# Side-chain changes in a minibinder against a bacterial GIY-YIG domain-containing protein

This site on a bacterial GIY-YIG domain-containing protein mixes arginines and lysines with acidic groups, nonpolar side chains and loop backbone. A binder has to fit that uneven surface while compensating the polar groups for the water it displaces.

Target sequence: MYDPTSILAQLLGTAPARLETVPQGQGIYALYDHEGHARYIGITAKCLNDRIFKRHVGGDNNSHKFSTVYNAGRMFHARKAAASCPRDGKIAKELRRLFVREHCRAVAIALPGLSRAELLSLEANVLAAAPADAKRWNDARVLSAAEPIDQLNAFLATIEWPPEKHLAVNRQAERWQSLAR

Starting minibinder, 64 residues: GLTDEQISTLLNDSGVGLVDHDPNDPEDVEEAKVLYRRIISGYSEEDKEKLAKRAREIKEELKQ

In silico complex, binder last:
Amino acid sequence: MYDPTSILAQLLGTAPARLETVPQGQGIYALYDHEGHARYIGITAKCLNDRIFKRHVGGDNNSHKFSTVYNAGRMFHARKAAASCPRDGKIAKELRRLFVREHCRAVAIALPGLSRAELLSLEANVLAAAPADAKRWNDARVLSAAEPIDQLNAFLATIEWPPEKHLAVNRQAERWQSLAR
Amino acid sequence: GLTDEQISTLLNDSGVGLVDHDPNDPEDVEEAKVLYRRIISGYSEEDKEKLAKRAREIKEELKQ
């Protein structure tokens, strides 16, 4: 028997871990942005590691929070006709994967033995108790993608990319800017 | 309120998708719809209409 307030305190008070280290199995989790703030609370009835690491880092940008939030500027990738360079887009997606893996974190709590209905109820109660800042990415009214320019510049300085990859992501930033107009 | 089709449309848009899910797993998609409806149930009617409008816009764009 667990208390939603206790679960929330654990999600927000535990030191967040690298995404690849989160446990297997079902449970509840919080995603932390590149500045170390909790931004999203979610559940899975299947596998936390698949949901948090495999899908958020390697998946499509339409249904996964890290991919959605960081899908901007030099990390921009879209499948719509306006994003017509698959080769440049693939490199930008690679940069996004690397950036998220290095800078973003999660707290994940394995909760074996709960039914799907119990997990949904727990998430609803935890979200109701959570401060607005910790669930900003759960709110469709305010969610938008933004490039963290300074931190991305610093990150690019630490990885040794050839000039062609730098050019590719710069072209993606230009494409992204023209779509935002 | 929003129809199931509108929820499905919004759930898969990068700007308004609220719920992590696997779009290729029908069970996960149905759960995501439940969570989406629960979260937006507290929104004002004005905000719900903005989401419905957004869903119609996305659907129109996908016809292109």
């Amino acid at each position: 028997m667990y208390d939603p307030t206790s679960i929330l305190a654990q999600l927000l008070g535990t030191a967040p871990a690298r995404l690849e280290t989160v446990p297997q199995g079902q449970g509840i989790y919080a995603l932390y942005d590149h500045e170390g703030h909790a931004r999203y609370i979610g559940i899975t009835a299947k596998c936390l590691n698949d949901r948090i690491f495999k899908r958020h880092v390697g998946g499509d940008n339409n249904s996964h929070k890290f991919s959605t939030v960081y899908n901007a500027g030099r990390m921009f990738h879209a499948r719509k006709a306006a994003a017509s360079c698959p080769r440049d887009g693939k490199i930008a997606k690679e940069l996004r994967r690397l950036f998220v893996r290095e800078h973003c974190r999660a707290v994940a709590i394995a909760l074996p033995g709960l039914s799907r209905a119990e997990l949904l109820s727990l998430e609803a109660n935890v979200l109701a108790a959570a401060p607005a800042d910790a669930k900003r990415w759960n709110d469709a009214r305010v969610l938008s993608a933004a490039e963290p320019i300074d931190q991305l510049n610093a990150f690019l300085a630490t990885i040794e990319w050839p000039p062609e990859k730098h050019l590719a992501v710069n072209r993606q930033a230009e494409r992204w800017q023209s779509l935002a107009r | 309120g929003l129809t199931d089709e509108q929820i499905s449309t919004l759930l898969n848009d990068s700007g308004v998708g609220l719920v992590d899910h696997d779009p290729n797993d029908p069970e996960d998609v149905e759960e995501a719809k439940v969570l989406y409806r629960r979260i937006i149930s507290g929104y004002s009617e004005e905000d719900k209409e903005k989401l419905a409008k957004r869903a119609r816009e996305i659907k129109e764009e996908l016809k292109q």

All structures here are predicted, and every shift in binding is a model's assessment of them rather than a measurement. Each mutant is made from the working design, the best so far, and compared with it.

## D47E

D47E, in binder helix 3, scores below the starting design. The aspartate lies against target R141 and forms a salt bridge with it. Glutamate keeps the charge but reaches one methylene farther, which may spoil the pairing, although the mutant has no reliable pose to confirm this.

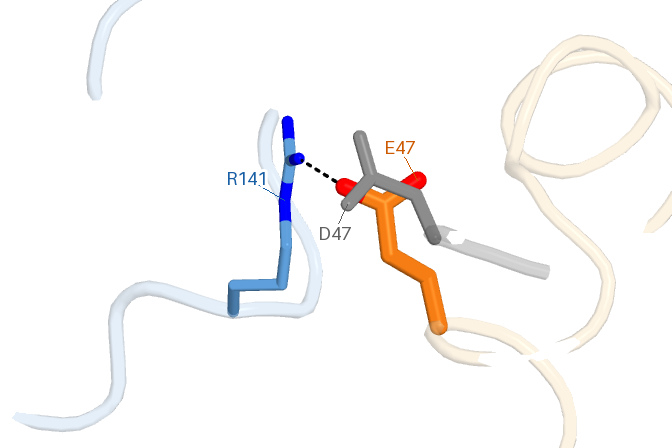
D47E beside target R141, with the old side chain gray, the new one orange and target residues blue. The close-ups each come from a single predicted structure, whose polar contacts are dashed; some don't hold up in repeat predictions, and the text doesn't count them.

## D25G

Predicted affinity falls with the loop change D25G. Glycine cannot replace the aspartate's salt bridge to target K46, and it makes a backbone more flexible. Either could contribute, but the mutant's placement is uncertain.

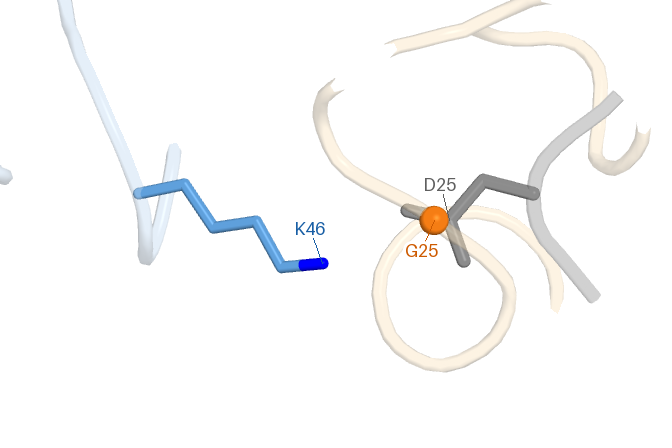
D25G with target K46.

## D47Q

D47Q brings a predicted loss. Glutamine removes the charge that pairs with target R141, and the model finds no dependable pose. Since glutamate also scores lower, the position appears to need aspartate's short reach, perhaps along with its charge.

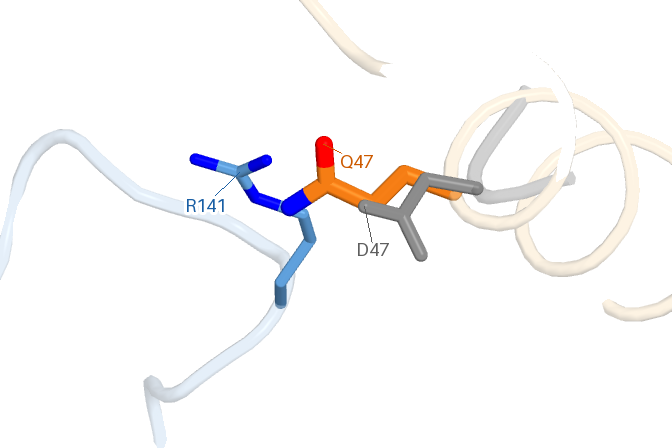
D47Q laid onto the earlier design's pose, beside target R141.

## R38K

R38K, in helix 2, scores about level with the working design. Arginine rests against target A124, whereas lysine only grazes it, and binder L35 loses its contact with target E123. These contacts seem to count for little here, and R38 stays.

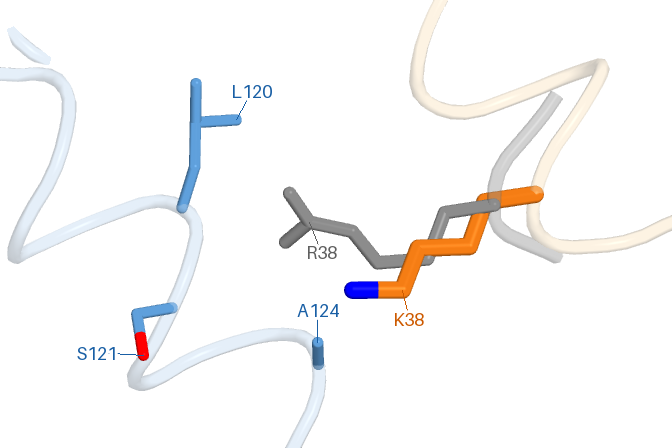
R38K with target L120, S121 and A124.

## L18A

Predicted affinity rises sharply with the loop change L18A. Leucine lies against target N138, D139 and A140, while alanine only brushes target Y40, K65 and W137. Nearby, binder P23 gains contact with target S63. Losing packing does not itself explain a gain, but the smaller side chain may let the surrounding loop settle more comfortably. L18A is carried forward.

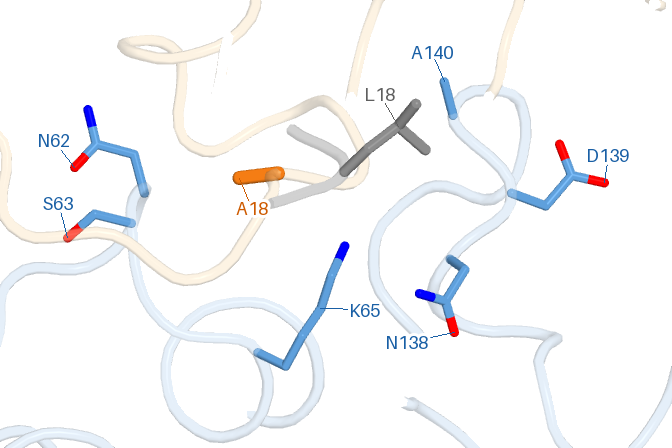
L18A among target N62, S63, K65, N138, D139 and A140.

## Y43F

Y43F scores far below the new working design. This loop tyrosine hydrogen-bonds to target D139 and the backbone of A140, and packs against A140 and R141. Phenylalanine lacks only the hydroxyl, which points to that group's hydrogen bonds as important, though the mutant cannot be placed with confidence.

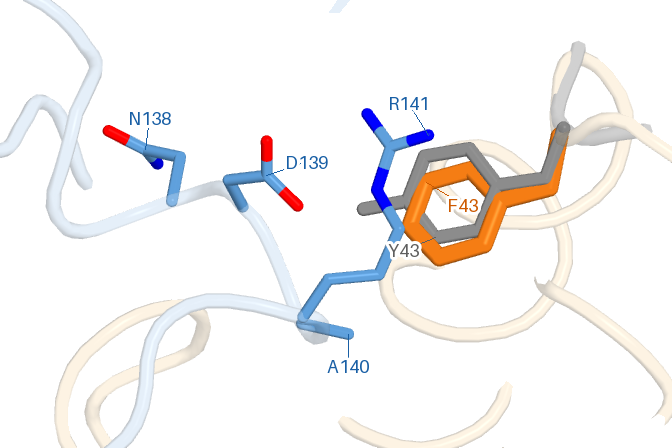
Y43F laid onto the earlier design's pose, with target N138 through R141.

## L35F

With L35F in helix 2, predicted affinity decreases. Leucine touches target E123, and phenylalanine extends that contact to A124 and L127. Binder V16 also gains packing against target V142, and binder D28 against target R116. The added contacts do not explain the loss, though a rigid ring may be a poor neighbor for the target's carboxylate.

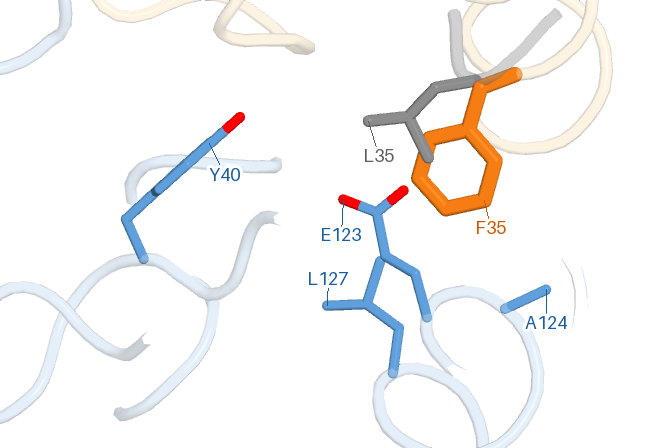
L35F with target Y40, E123, A124 and L127.

## Y43H

Y43H gives a large predicted loss. No trustworthy pose emerges, but histidine is shorter than tyrosine and probably cannot reproduce its bonds to target D139 and A140. Taken with Y43F, this suggests that the position needs a polar group at tyrosine's full reach.

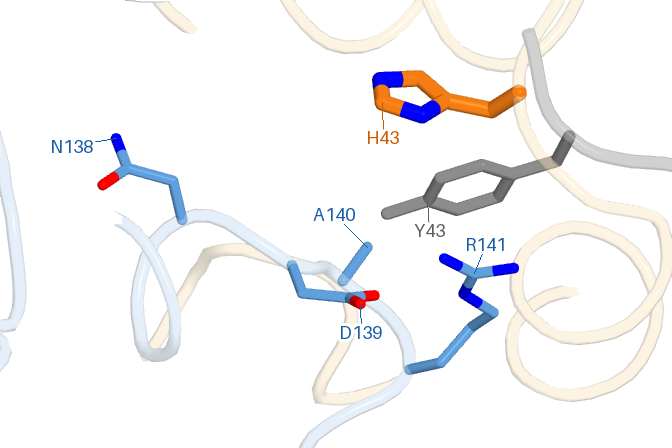
Y43H laid onto the earlier design's pose, beside target N138 through R141.

## E31M

Predicted affinity increases with E31M in helix 2. Glutamate forms a salt bridge with target R116 and packs against R116 and L120. Methionine gives up the bridge, keeps the packing and adds target A45, while binder L35 gains contact with target I43. A flexible nonpolar chain plausibly suits this largely hydrophobic patch better than a carboxylate, which is costly to strip of water. E31M joins L18A in the working design.

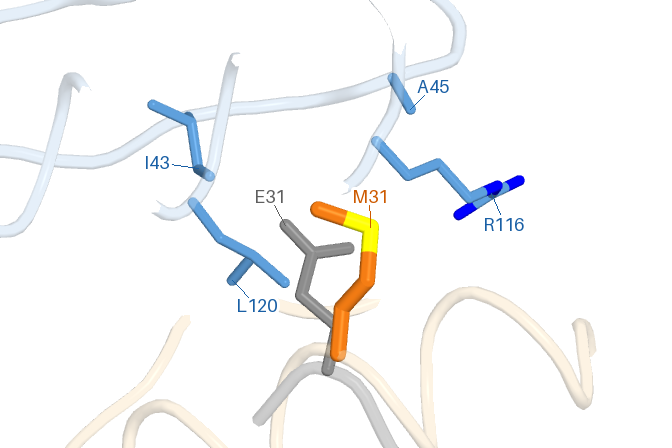
E31M with target I43, A45, R116 and L120.

## D20N

The loop change D20N leaves predicted affinity essentially unchanged. Asparagine preserves the hydrogen bonds to target Y29 and the K65 backbone, and its own backbone still bonds to target Y40 and R51, though packing against R51 goes. Elsewhere, binder E27 gains a salt bridge to target K46, and binder L35 loses contact with target E123. Hydrogen-bond geometry seems to matter more than charge at position 20. D20 is retained.

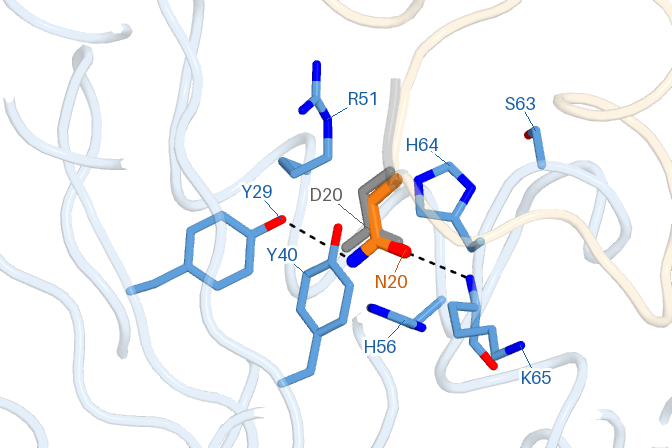
D20N among target Y29, Y40, R51, H56, S63, H64 and K65.

## G15N

G15N scores about the same as the working design. The loop glycine skims target K65, A140, V142 and L143, whereas asparagine hydrogen-bonds to target N71. That bond may merely replace one to water, and the change is not kept.

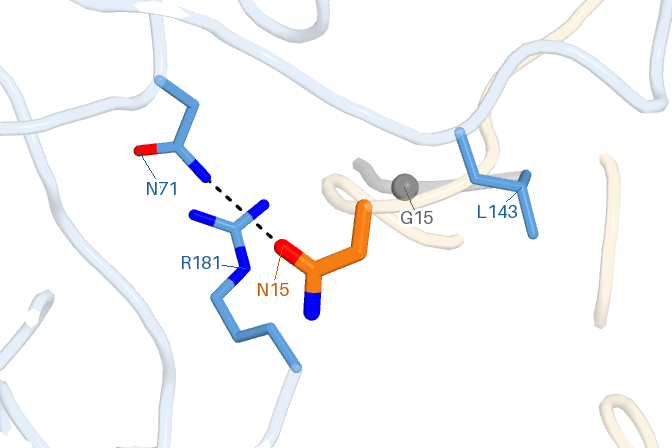
G15N with target N71, L143 and R181.

## D22Y

D22Y produces no clear predicted gain or loss. The loop aspartate's salt bridge with target R55 gives way to tyrosine packing against target K46, R51 and R55, plus a hydrogen bond to the R51 backbone. The backbone of binder N12 also gains a bond to target N62. The exchange appears roughly even, and D22 stays.

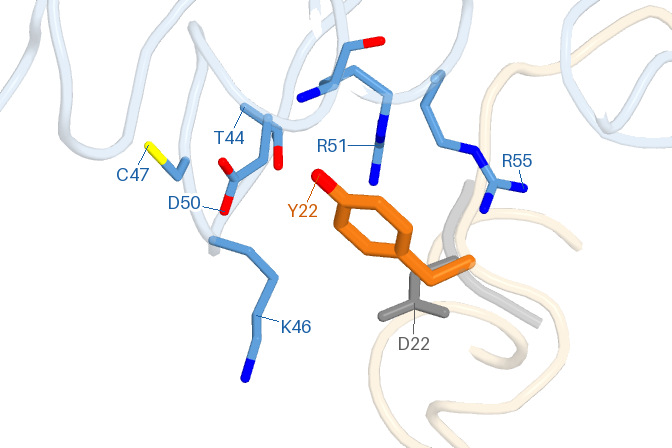
D22Y with nearby target residues, including K46, R51 and R55.

## S14Y

Predicted affinity holds steady with S14Y. The loop serine contacts target N62 and T68, with a hydrogen bond from its backbone to T68. Tyrosine keeps only the N62 contact, and the contacts do not show why this costs so little. Serine remains.

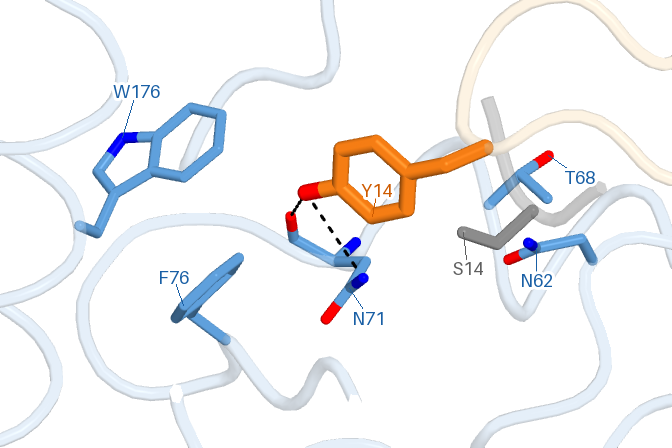
S14Y with target N62, T68, N71, F76 and W176.

## E27K

E27K, a charge reversal in helix 2, scores on a par with the working design. Lysine loses the salt bridge to target R116 but still lies against that residue. Binder D22 gains a bridge to target K46, which may compensate. The change is set aside.

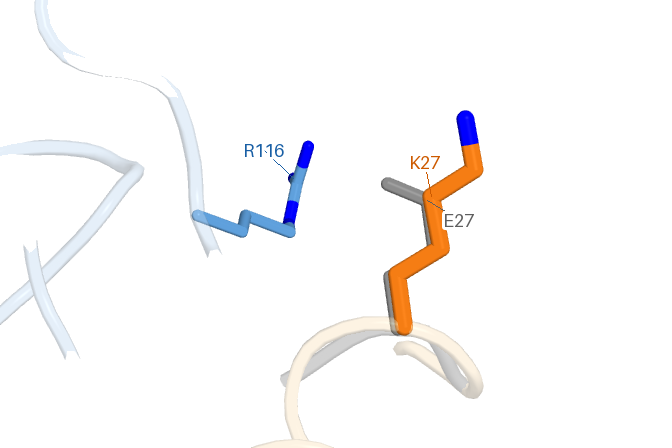
E27K beside target R116.

## V19Q

V19Q makes little difference to predicted affinity. The loop valine has only glancing contact with target Y40, S63 and K65, while glutamine hydrogen-bonds to Y40. The cost of ordering and desolvating the longer chain may cancel that benefit, and V19 stays.

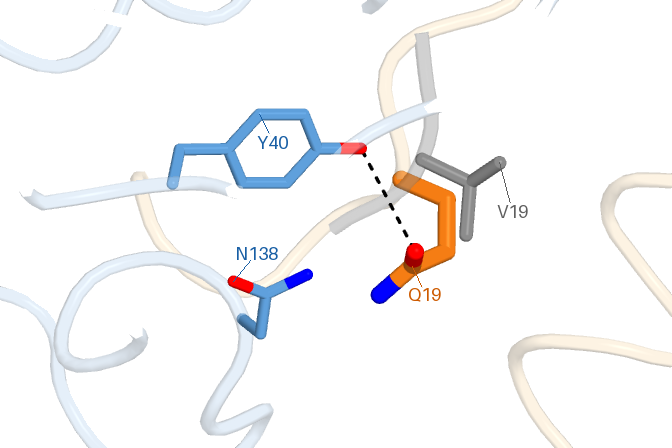
V19Q with target Y40 and N138.

## L35R

L35R scores above the working design. Arginine retains leucine's packing against target I43, L120 and E123 and adds a salt bridge to E123, although it approaches the like charge of target R51. Binder D13 also gains a bridge to target R79, and the binder's G15 backbone bonds to target K65.

A flexible stem with a positive tip seems to serve both the nonpolar patch and its acidic neighbor, as phenylalanine cannot, though that mutant precedes E31M. L35R is carried forward.

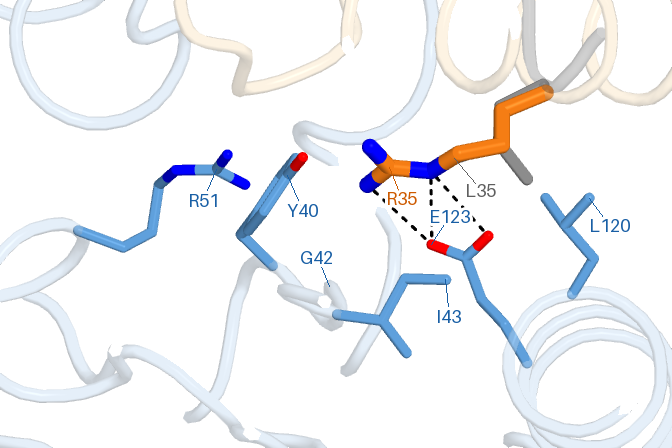
L35R among target Y40, G42, I43, R51, L120 and E123.

## D22V

Predicted affinity falls with D22V. Valine loses the salt bridge to target R55 and hardly reaches target R51. Binder S14 loses its packing against target N62 and T68, and binder G15 its bond to target K65. New contacts from binder R35 to target Y40 and from binder R54 to target L143 apparently do not compensate. Tyrosine's neutral result suggests that the bridge is dispensable when other local contacts replace it. D22 is kept.

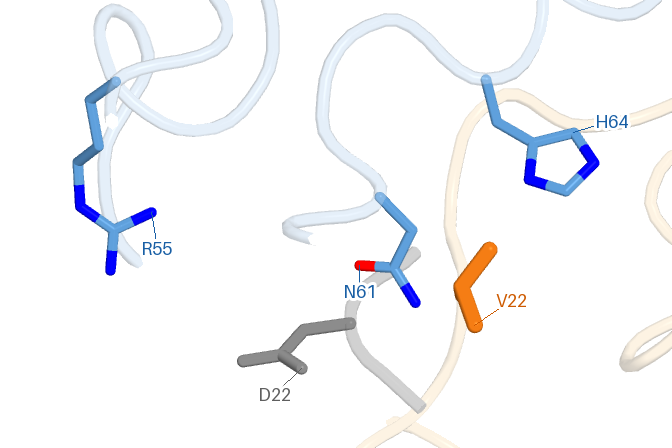
D22V with target R55, N61 and H64.

## L18A/E31M/L35R

The best design of the series carries L18A/E31M/L35R. It scores far above the start, and its interface is predicted with confidence.

Final sequence: GLTDEQISTLLNDSGVGAVDHDPNDPEDVEMAKVRYRRIISGYSEEDKEKLAKRAREIKEELKQ

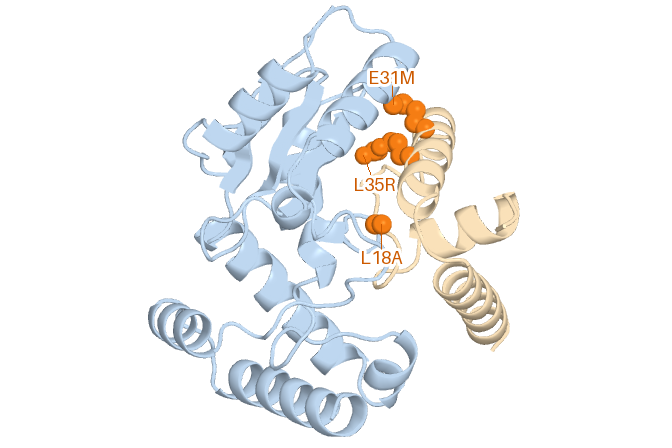
The final complex, with the target pale blue, the binder pale orange and the side chains of L18A/E31M/L35R as orange spheres.

## What this target wants from a binder

The predictions favor a small side chain at binder position 18, within a loop that hydrogen-bonds to the target largely through its backbone. In that loop, position 20 accepts aspartate or asparagine for bonding to target Y29 and K65. Position 22 does best when it engages target R55, through aspartate's charge or tyrosine's packing, and aspartate at 25 pairs with target K46.

On helix 2, they favor methionine at 31 against target A45, R116 and L120, and arginine at 35 to combine packing with a salt bridge to target E123. Farther along, they strongly favor tyrosine at 43 for bonding to target D139 and A140, and they prefer aspartate at 47 beside target R141.

The predictions argue against leucine at 18, valine at 22, glycine at 25, phenylalanine at 35, loss of the hydroxyl at 43 and the longer glutamate or glutamine at 47. Extra hydrogen bonds from positions 15 and 19 bring no clear predicted gain, so an added contact alone is a weak reason to keep a change.